User: The target is the cell shape determination protein CcmA from Chitinophagaceae: MFKFKLKGSENQSPAISTSFIGAGAVFTGNLECQGDIRIDGTIKGNVRCMSKIVLGPEGVIEGDVFTREADIMGRVDGRVWTNELLYMRNNATVNGDILASKLMIDPTASFNGQCKMGANIVDLNTGNLSLALNG
The starting binder is a nanobody: QVQLQESGGGLVQPGGSLRLSCAASGFTFSNLIMYWVRQAPEKGLEWVSVISDNGGFTYYADSVKGRFTVSRDNAKNTLYLQMNSLKPEDAAQYYCAKESTRSGFFGDLVRGQGTQVTVSS

Backbone model:
């Protein structure tokens, strides 16, 4: 029996498990998770992850993605907002706008939309900013 | 009827703080990304911050990062901007804005009348 003084460590991290959505699954609704999630199926709705999303090559999200970090190999039809890295890997496809702190895109990936990264200026066309009135 | 009513502006010394509020009505506030934008006298419109529909994700212009904090209370249909360490270059008319559709992050926006922030030494 080895009894040593434990150096420094009640490792009292909250237990955050990795979530998986398997290939062939189709989920309709909004998905929220605190830990990492791997998605190989189809989500019809928004995905909110406080950690990392990995969207597999066959994975599809039809909706908006809000996450700290994303590794996208499949397809997103919607907006993608990451607080850290968005990596569009391999033949990833994003059809919608991207808001990310850092962006990496493989040469084979497809992006159709606008991207803002640490942006200082929103191009607010004066014709697009209307006064919210009517009573 | 869509309404956005900003308040909380005023005169403050450099280094001071203000908290702006925006009361929203006439739409489902909790379903929309919300924005703060500003217009200074000798500058065009400038975005300041954006906040996701549930408040879990925020994004700031580099000029205000670390000094401003956007938040929302979806139960009260209210958007907030806490402004600390104010500088003369922050003086502007500040507008609360909502997305008009869910088509993009920085597309068409609908704003209120605004509230004036003045920073003077």
């Amino acid at each position: 029996m080895f009894k040593f003084k434990l150096k420094g460590s009640e490792n009292q991290s909250p237990a955050i498990s990795t979530s998986f959505i398997g290939a062939g699954a189709v989920f309709t609704g909004n998905l929220e998770c605190q830990g990492d999630i791997r998605i190989d199926g189809t989500i019809k709705g928004n995905v909110r992850c406080m950690s990392k999303i990995v969207l597999g090559p066959e994975g599809v999200i039809e909706g908006d993605v809000f996450t700290r970090e994303a590794d996208i190999m499949g397809r997103v039809d919607g907006r993608v907002w990451t607080n850290e890295l968005l990596y569009m890997r391999n033949n990833a496809t994003v059809n919608g706008d991207i808001l990310a702190s850092k962006l990496m895109i493989d040469p084979t990936a497809s992006f159709n939309g606008q991207c803002k990264m640490g942006a200082n200026i929103v191009d607010l066309n004066t014709g697009n900013l209307s006064l919210a009135l009517n009573g | 009827q869509v309404q956005l009513q900003e308040s909380g502006g005023g005169l403050v010394q450099p280094g001071g703080s203000l908290r702006l509020s925006c009361a929203a009505s006439g739409f489902t506030f909790s379903n929309l990304i919300m924005y703060w934008v500003r217009q200074a006298p000798e500058k065009g419109l400038e975005w300041v911050s954006v906040i996701s529909d549930n408040g879990g994700f925020t994004y700031y212009a580099d000029s205000v990062k670390g000094r401003f904090t956007v938040s929302r209370d979806n139960a009260k249909n209210t958007l907030y901007l806490q402004m600390n360490s104010l500088k003369p270059e922050d003086a502007a008319q500040y507008y609360c804005a909502k997305e008009s559709t869910r088509s993009g992050f920085f597309g068409d926006l609908v704003r209120g009348q605004g509230t004036q922030v003045t920073v003077s030494s």
Where does it sit?

Expert: CDR2 and CDR3 cover target strands bearing F66, W81 and L99, flanked by R48 and R79. The end of CDR3 and the adjoining framework pair with the backbone of target N128 to A132. Numbering is sequential along each chain, not an antibody scheme. All structures and binding effects here are predictions, not experimental findings. Each mutant is compared with the parent, the best design so far.

User: What does L109V do?

Expert: In CDR3, L109 touches target L124 and L129 and shares backbone hydrogen bonds with N128 and S130. Computed binding is about unchanged, so the parent stays. Valine keeps no steady contact, and the contacts do not explain why that costs so little.

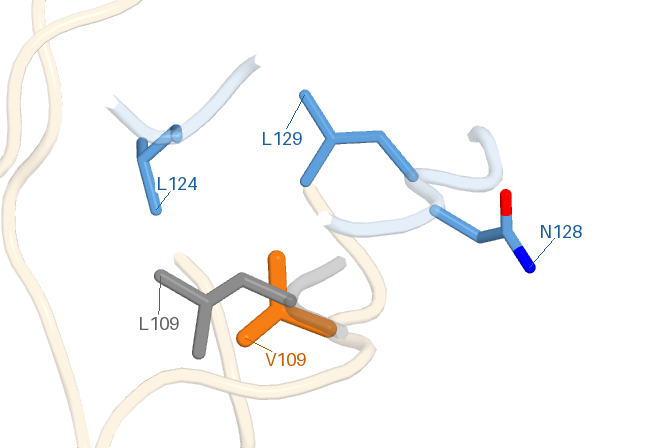
L109V near target L124, N128 and L129, with the old side chain gray, the new one orange and target residues blue. Only one of the repeated predictions is pictured each time, with dashes for its possible hydrogen bonds; the discussion ignores those that don't recur across predictions.

User: And G56D?

Expert: G56, in CDR2, has no lasting contact with the target. The mutant comes out ahead in the prediction and becomes the parent. Aspartate forms a salt bridge with target R48 and touches M50, and the added charge pairing probably accounts for the gain.

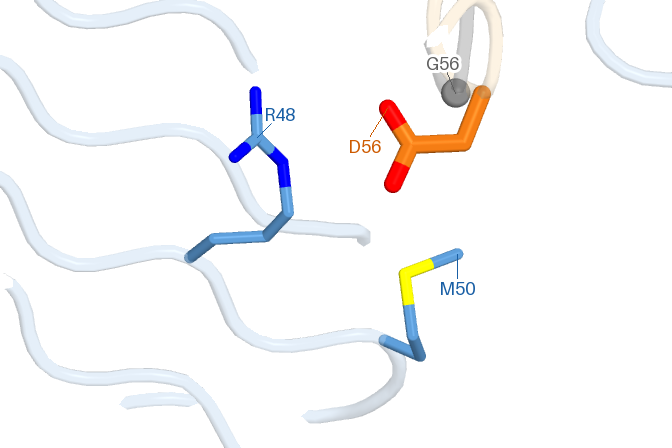
G56D beside target R48 and M50.

User: What about D53V with T58Q?

Expert: Both are in CDR2, where D53 forms a salt bridge with target R48 and T58 grazes target W81. Computed binding goes down sharply. The mutant cannot be placed reliably on the target. Losing the salt bridge is a plausible cause, but the swaps are not separated.

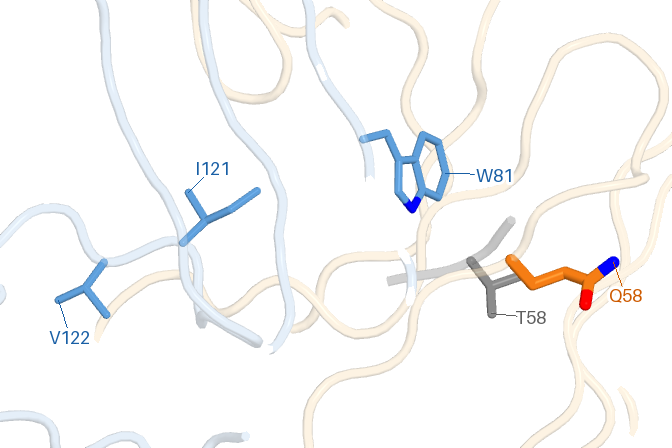
T58Q with target W81, I121 and V122.

User: How does Y59I fare?

Expert: Y59 of CDR2 lies against target W81 and L99. This mutant is a far better predicted binder and is the new parent. Isoleucine keeps both contacts while the pose shifts: binder W47 meets target I121, binder N54 hydrogen-bonds to target R48, and binder F105 gains a backbone hydrogen bond with target K116. The smaller hydrophobic side chain may let the whole nanobody settle more favorably.

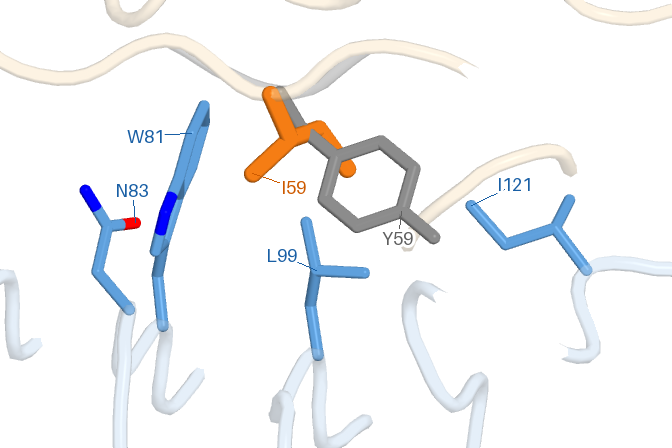
Y59I among target W81, N83, L99 and I121, with the old binder laid onto the new pose.

User: What happens with I33V?

Expert: I33, in CDR1, rests on target W81. Computed binding goes down. Valine still reaches W81, but binder F106 loses target I121. The shorter side chain probably fills the space less well.

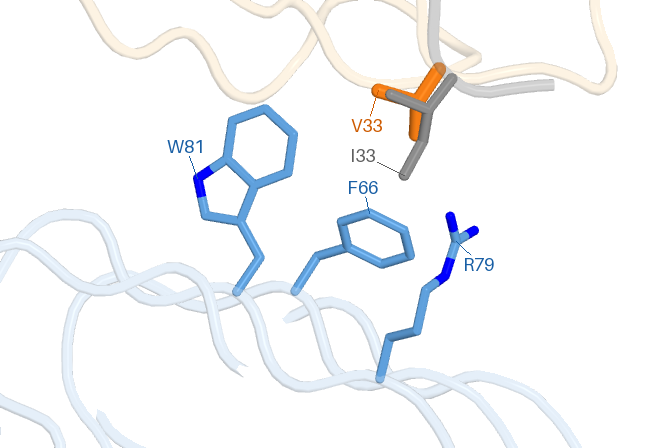
I33V near target F66, R79 and W81.

User: And N54R together with S103R?

Expert: N54 in CDR2 hydrogen-bonds to target R48, while S103 in CDR3 skims target R79 and D97. The prediction is about level, so the pair is not kept. Binder R54 forms a salt bridge with target E32 but also lies against the positive R48, so attraction and repulsion may cancel. Binder R103 stays peripheral.

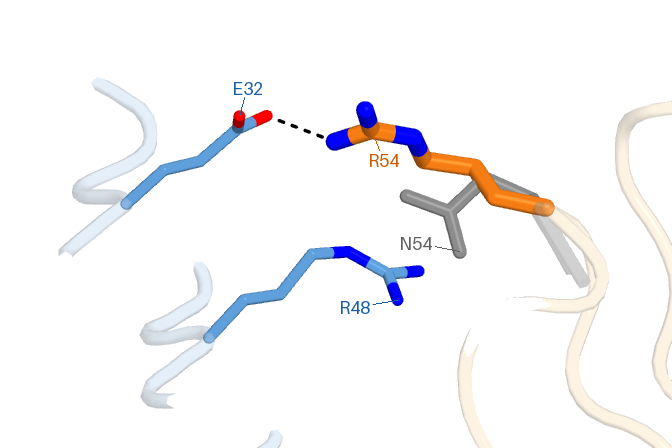
N54R with target E32 and R48.

User: What does I33T do?

Expert: The parent's I33 contacts target W81. The mutant comes out far behind in the prediction. Threonine only brushes target R79 and W81, and binder F105 and F106 lose some contacts. Taken with valine, this suggests that both size and hydrophobicity matter here.

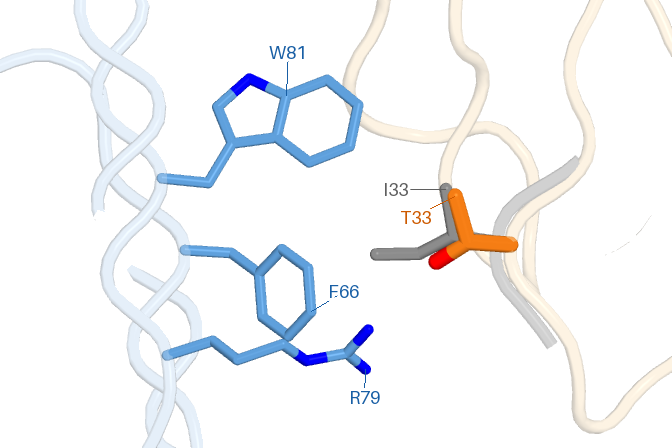
I33T beside target F66, R79 and W81.

User: What about E99Q?

Expert: E99 of CDR3 makes a salt bridge with target R79. Computed binding goes down a long way. Glutamine hardly reaches R79, and binder W47 and F106 both lose target I121. Since the amide is about the size of the acid, the missing charge is the likely cause.

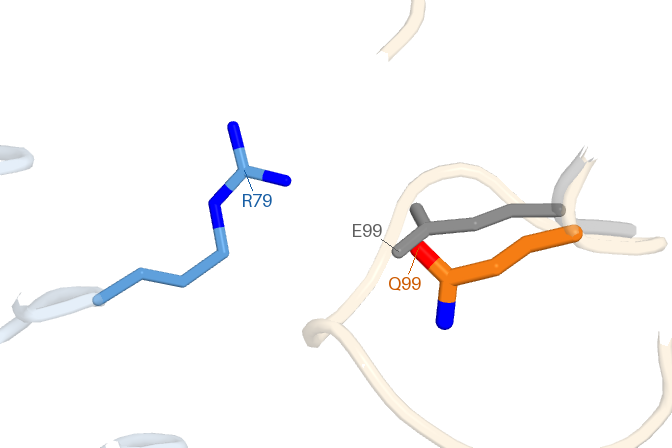
E99Q at target R79, with the old binder laid onto the new pose.

User: And F57A?

Expert: In CDR2, F57 nestles among target M50, F66, T67 and W81. The alanine mutant is a much poorer predicted binder. No trustworthy arrangement of the complex emerges, presumably because a methyl group cannot cover the largely hydrophobic patch under the ring.

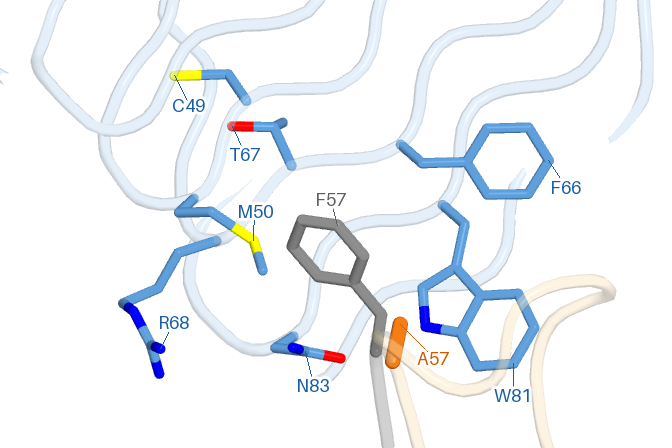
F57A amid target residues including M50, F66, T67 and W81.

User: How about D53Y?

Expert: Binder D53 pairs with the charge of target R48. The swap leaves the design far behind in the prediction. Tyrosine hydrogen-bonds to target D64 and R79 and touches F66, but these contacts apparently cannot make up for the salt bridge and for contacts lost by binder S52, F105 and F106.

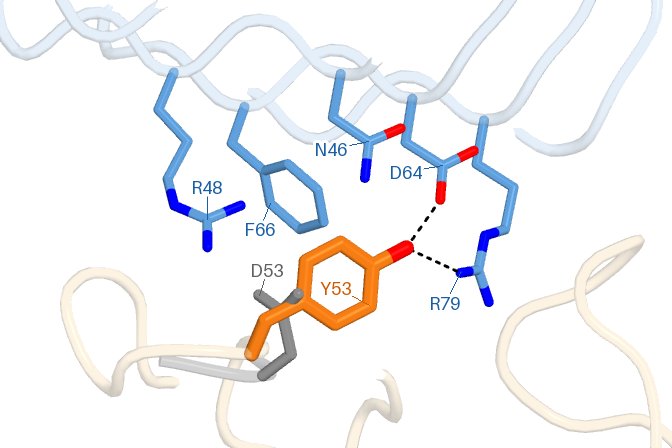
D53Y near target R48, D64, F66 and R79.

User: What does L109V do on the current parent?

Expert: Here binder L109 touches target L129 and pairs with the backbone of N128 and S130. This time computed binding goes down steeply. Valine again has no steady contact, the pose shifts, and framework L45 loses target L129. The Y59I pose may depend more on this leucine, so tolerance in one parent need not transfer to another.

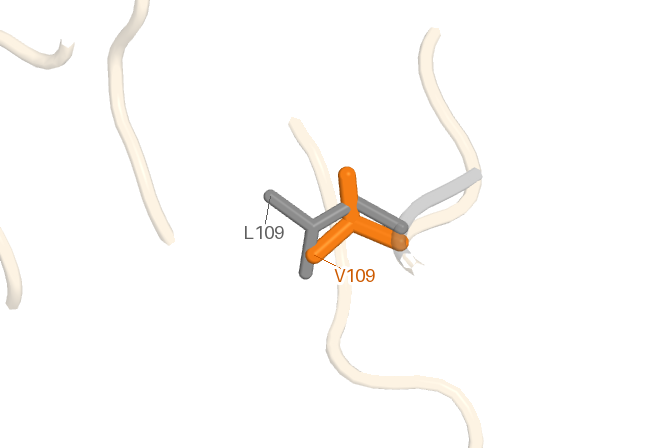
L109V with the old binder laid onto the new pose and no target residue close enough to draw.

User: What about S103R with G107A?

Expert: In CDR3, S103 lightly touches target R79 and D97, and G107 grazes target N128. Computed binding goes up, and both swaps enter the parent. Arginine remains marginal and alanine has no steady contact, so the contacts do not explain the gain. Alanine might stiffen the loop, but neither swap is tested alone.

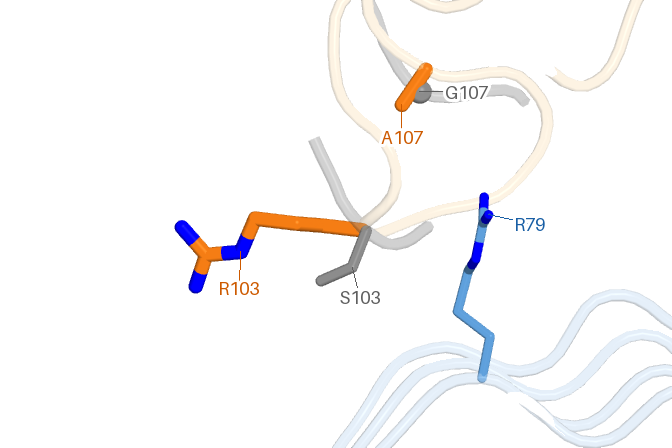
S103R and G107A with target R79.

User: And R102K with F106Y?

Expert: In CDR3, R102 has a backbone hydrogen bond with target R79, and F106 lies against target K116, I121 and L124. The pair makes a far poorer predicted binder. Lysine holds no steady contact, tyrosine touches target K116 and L129, and the pose shifts, parting framework V37 from target L124. Disturbed hydrophobic packing may be responsible, though either swap could cause it.

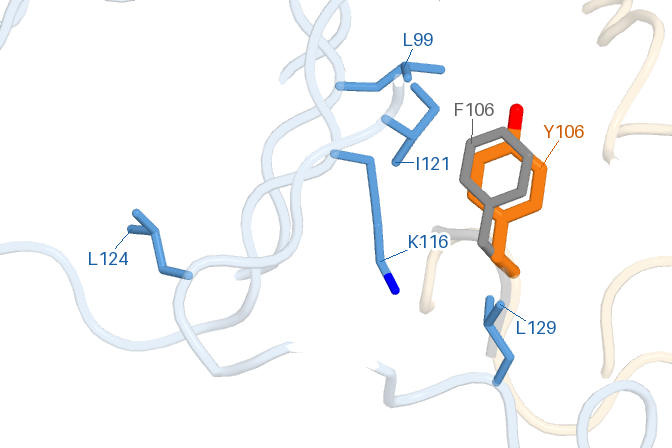
F106Y among target L99, K116, I121, L124 and L129.

User: How does D56N fare?

Expert: Binder D56 lies against target R48 in a salt bridge. The mutant comes out behind in the prediction. Asparagine touches target M50 instead, and binder N54 also loses its bond to R48. As with glycine, the absence of negative charge seems to be the weakness.

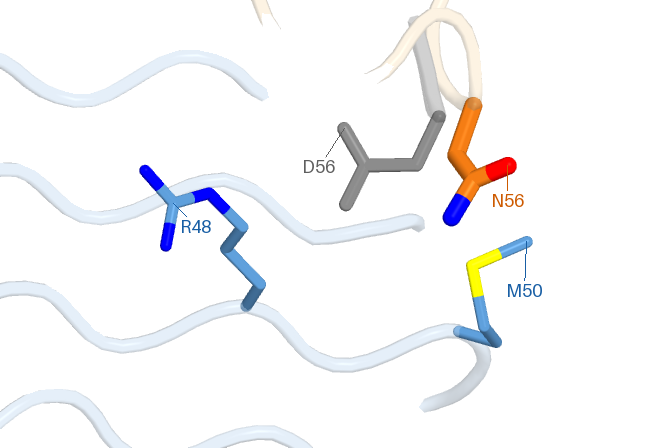
D56N beside target R48 and M50.

User: What about R103L?

Expert: Binder R103 only skirts target R79 and D97. Computed binding holds about steady, and the parent keeps arginine. Leucine is equally peripheral, which suggests this position has little need for a positive charge.

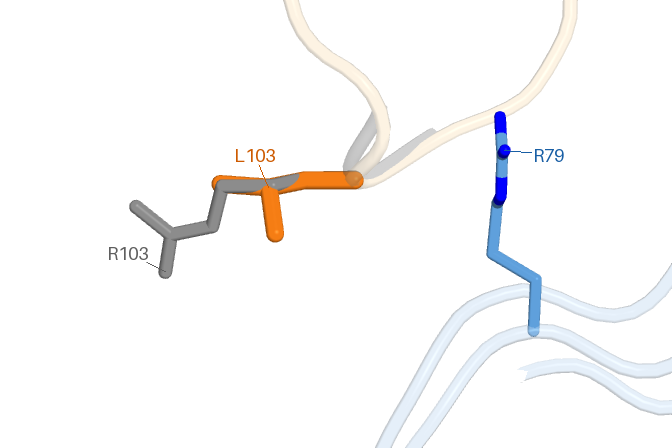
R103L near target R79.

User: And F57Y?

Expert: Binder F57 sits against target M50, F66, T67 and W81. With tyrosine, computed binding goes down markedly. The ring keeps those neighbors and adds a hydrogen bond to the backbone of target C49, but binder N54 and D56 lose their bonds to target R48. Accommodating the hydroxyl may pull CDR2 out of place.

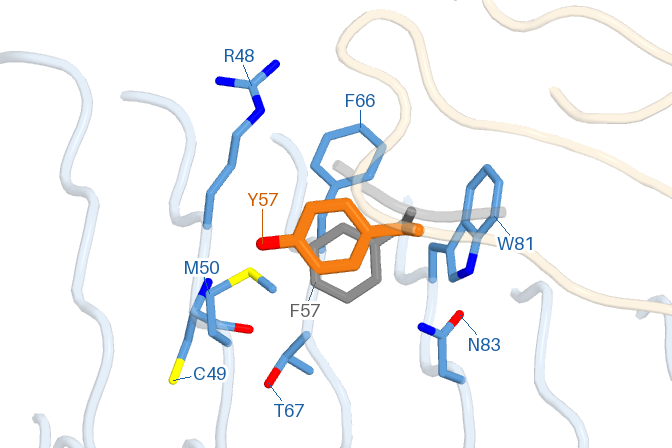
F57Y among target residues including R48, C49, M50, F66 and W81.

User: What does D53R do?

Expert: The swap reverses the charge of binder D53, a salt-bridge partner of target R48. It comes out far behind in the prediction. Arginine pairs with target D64 but sits near the positive R79, and the pose shifts, costing binder N54 its bond to target R48. Every replacement tried here is consistent with a need for an acid facing R48.

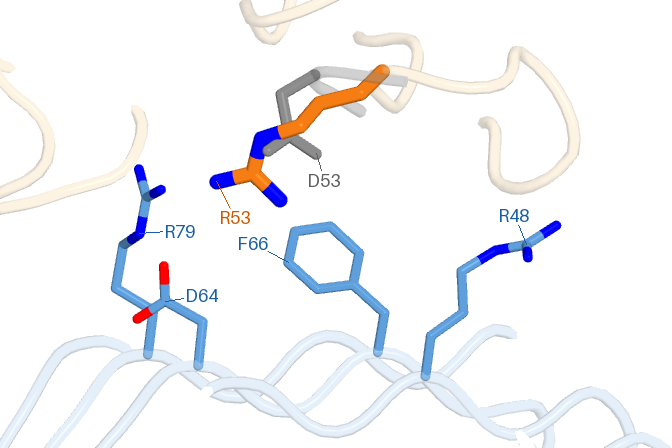
D53R with target R48, D64, F66 and R79.

User: Which design is best overall?

Expert: The one carrying G56D, Y59I, S103R and G107A is a far better predicted binder than the start, with a confidently modelled interface: QVQLQESGGGLVQPGGSLRLSCAASGFTFSNLIMYWVRQAPEKGLEWVSVISDNGDFTIYADSVKGRFTVSRDNAKNTLYLQMNSLKPEDAAQYYCAKESTRRGFFADLVRGQGTQVTVSS

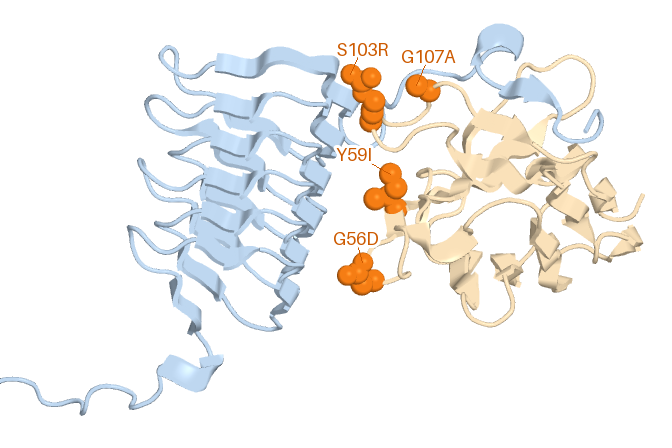
The final complex, with the target pale blue, the binder pale orange and side chains that differ from the start as orange spheres.

User: What does this target want from a binder?

Expert: The predictions favor acids facing its arginines: binder D53 and D56 at target R48, and binder E99 at target R79. Around target W81 they favor closely fitted hydrophobic side chains, with isoleucine at binder positions 33 and 59 and phenylalanine at 57.

In CDR3, F105 and F106 supply further modelled packing, though neither is varied alone. Leucine is favored at binder 109, where the backbone pairs with target N128 and S130. Binder position 103 appears tolerant, and A107 is supported only alongside R103.

The predictions argue against removing or reversing those negative charges, making binder 33 smaller or polar, and either trimming the ring at 57 or adding a hydroxyl to it. A new hydrogen bond or salt bridge is not expected to help if it comes at the expense of the network around target R48.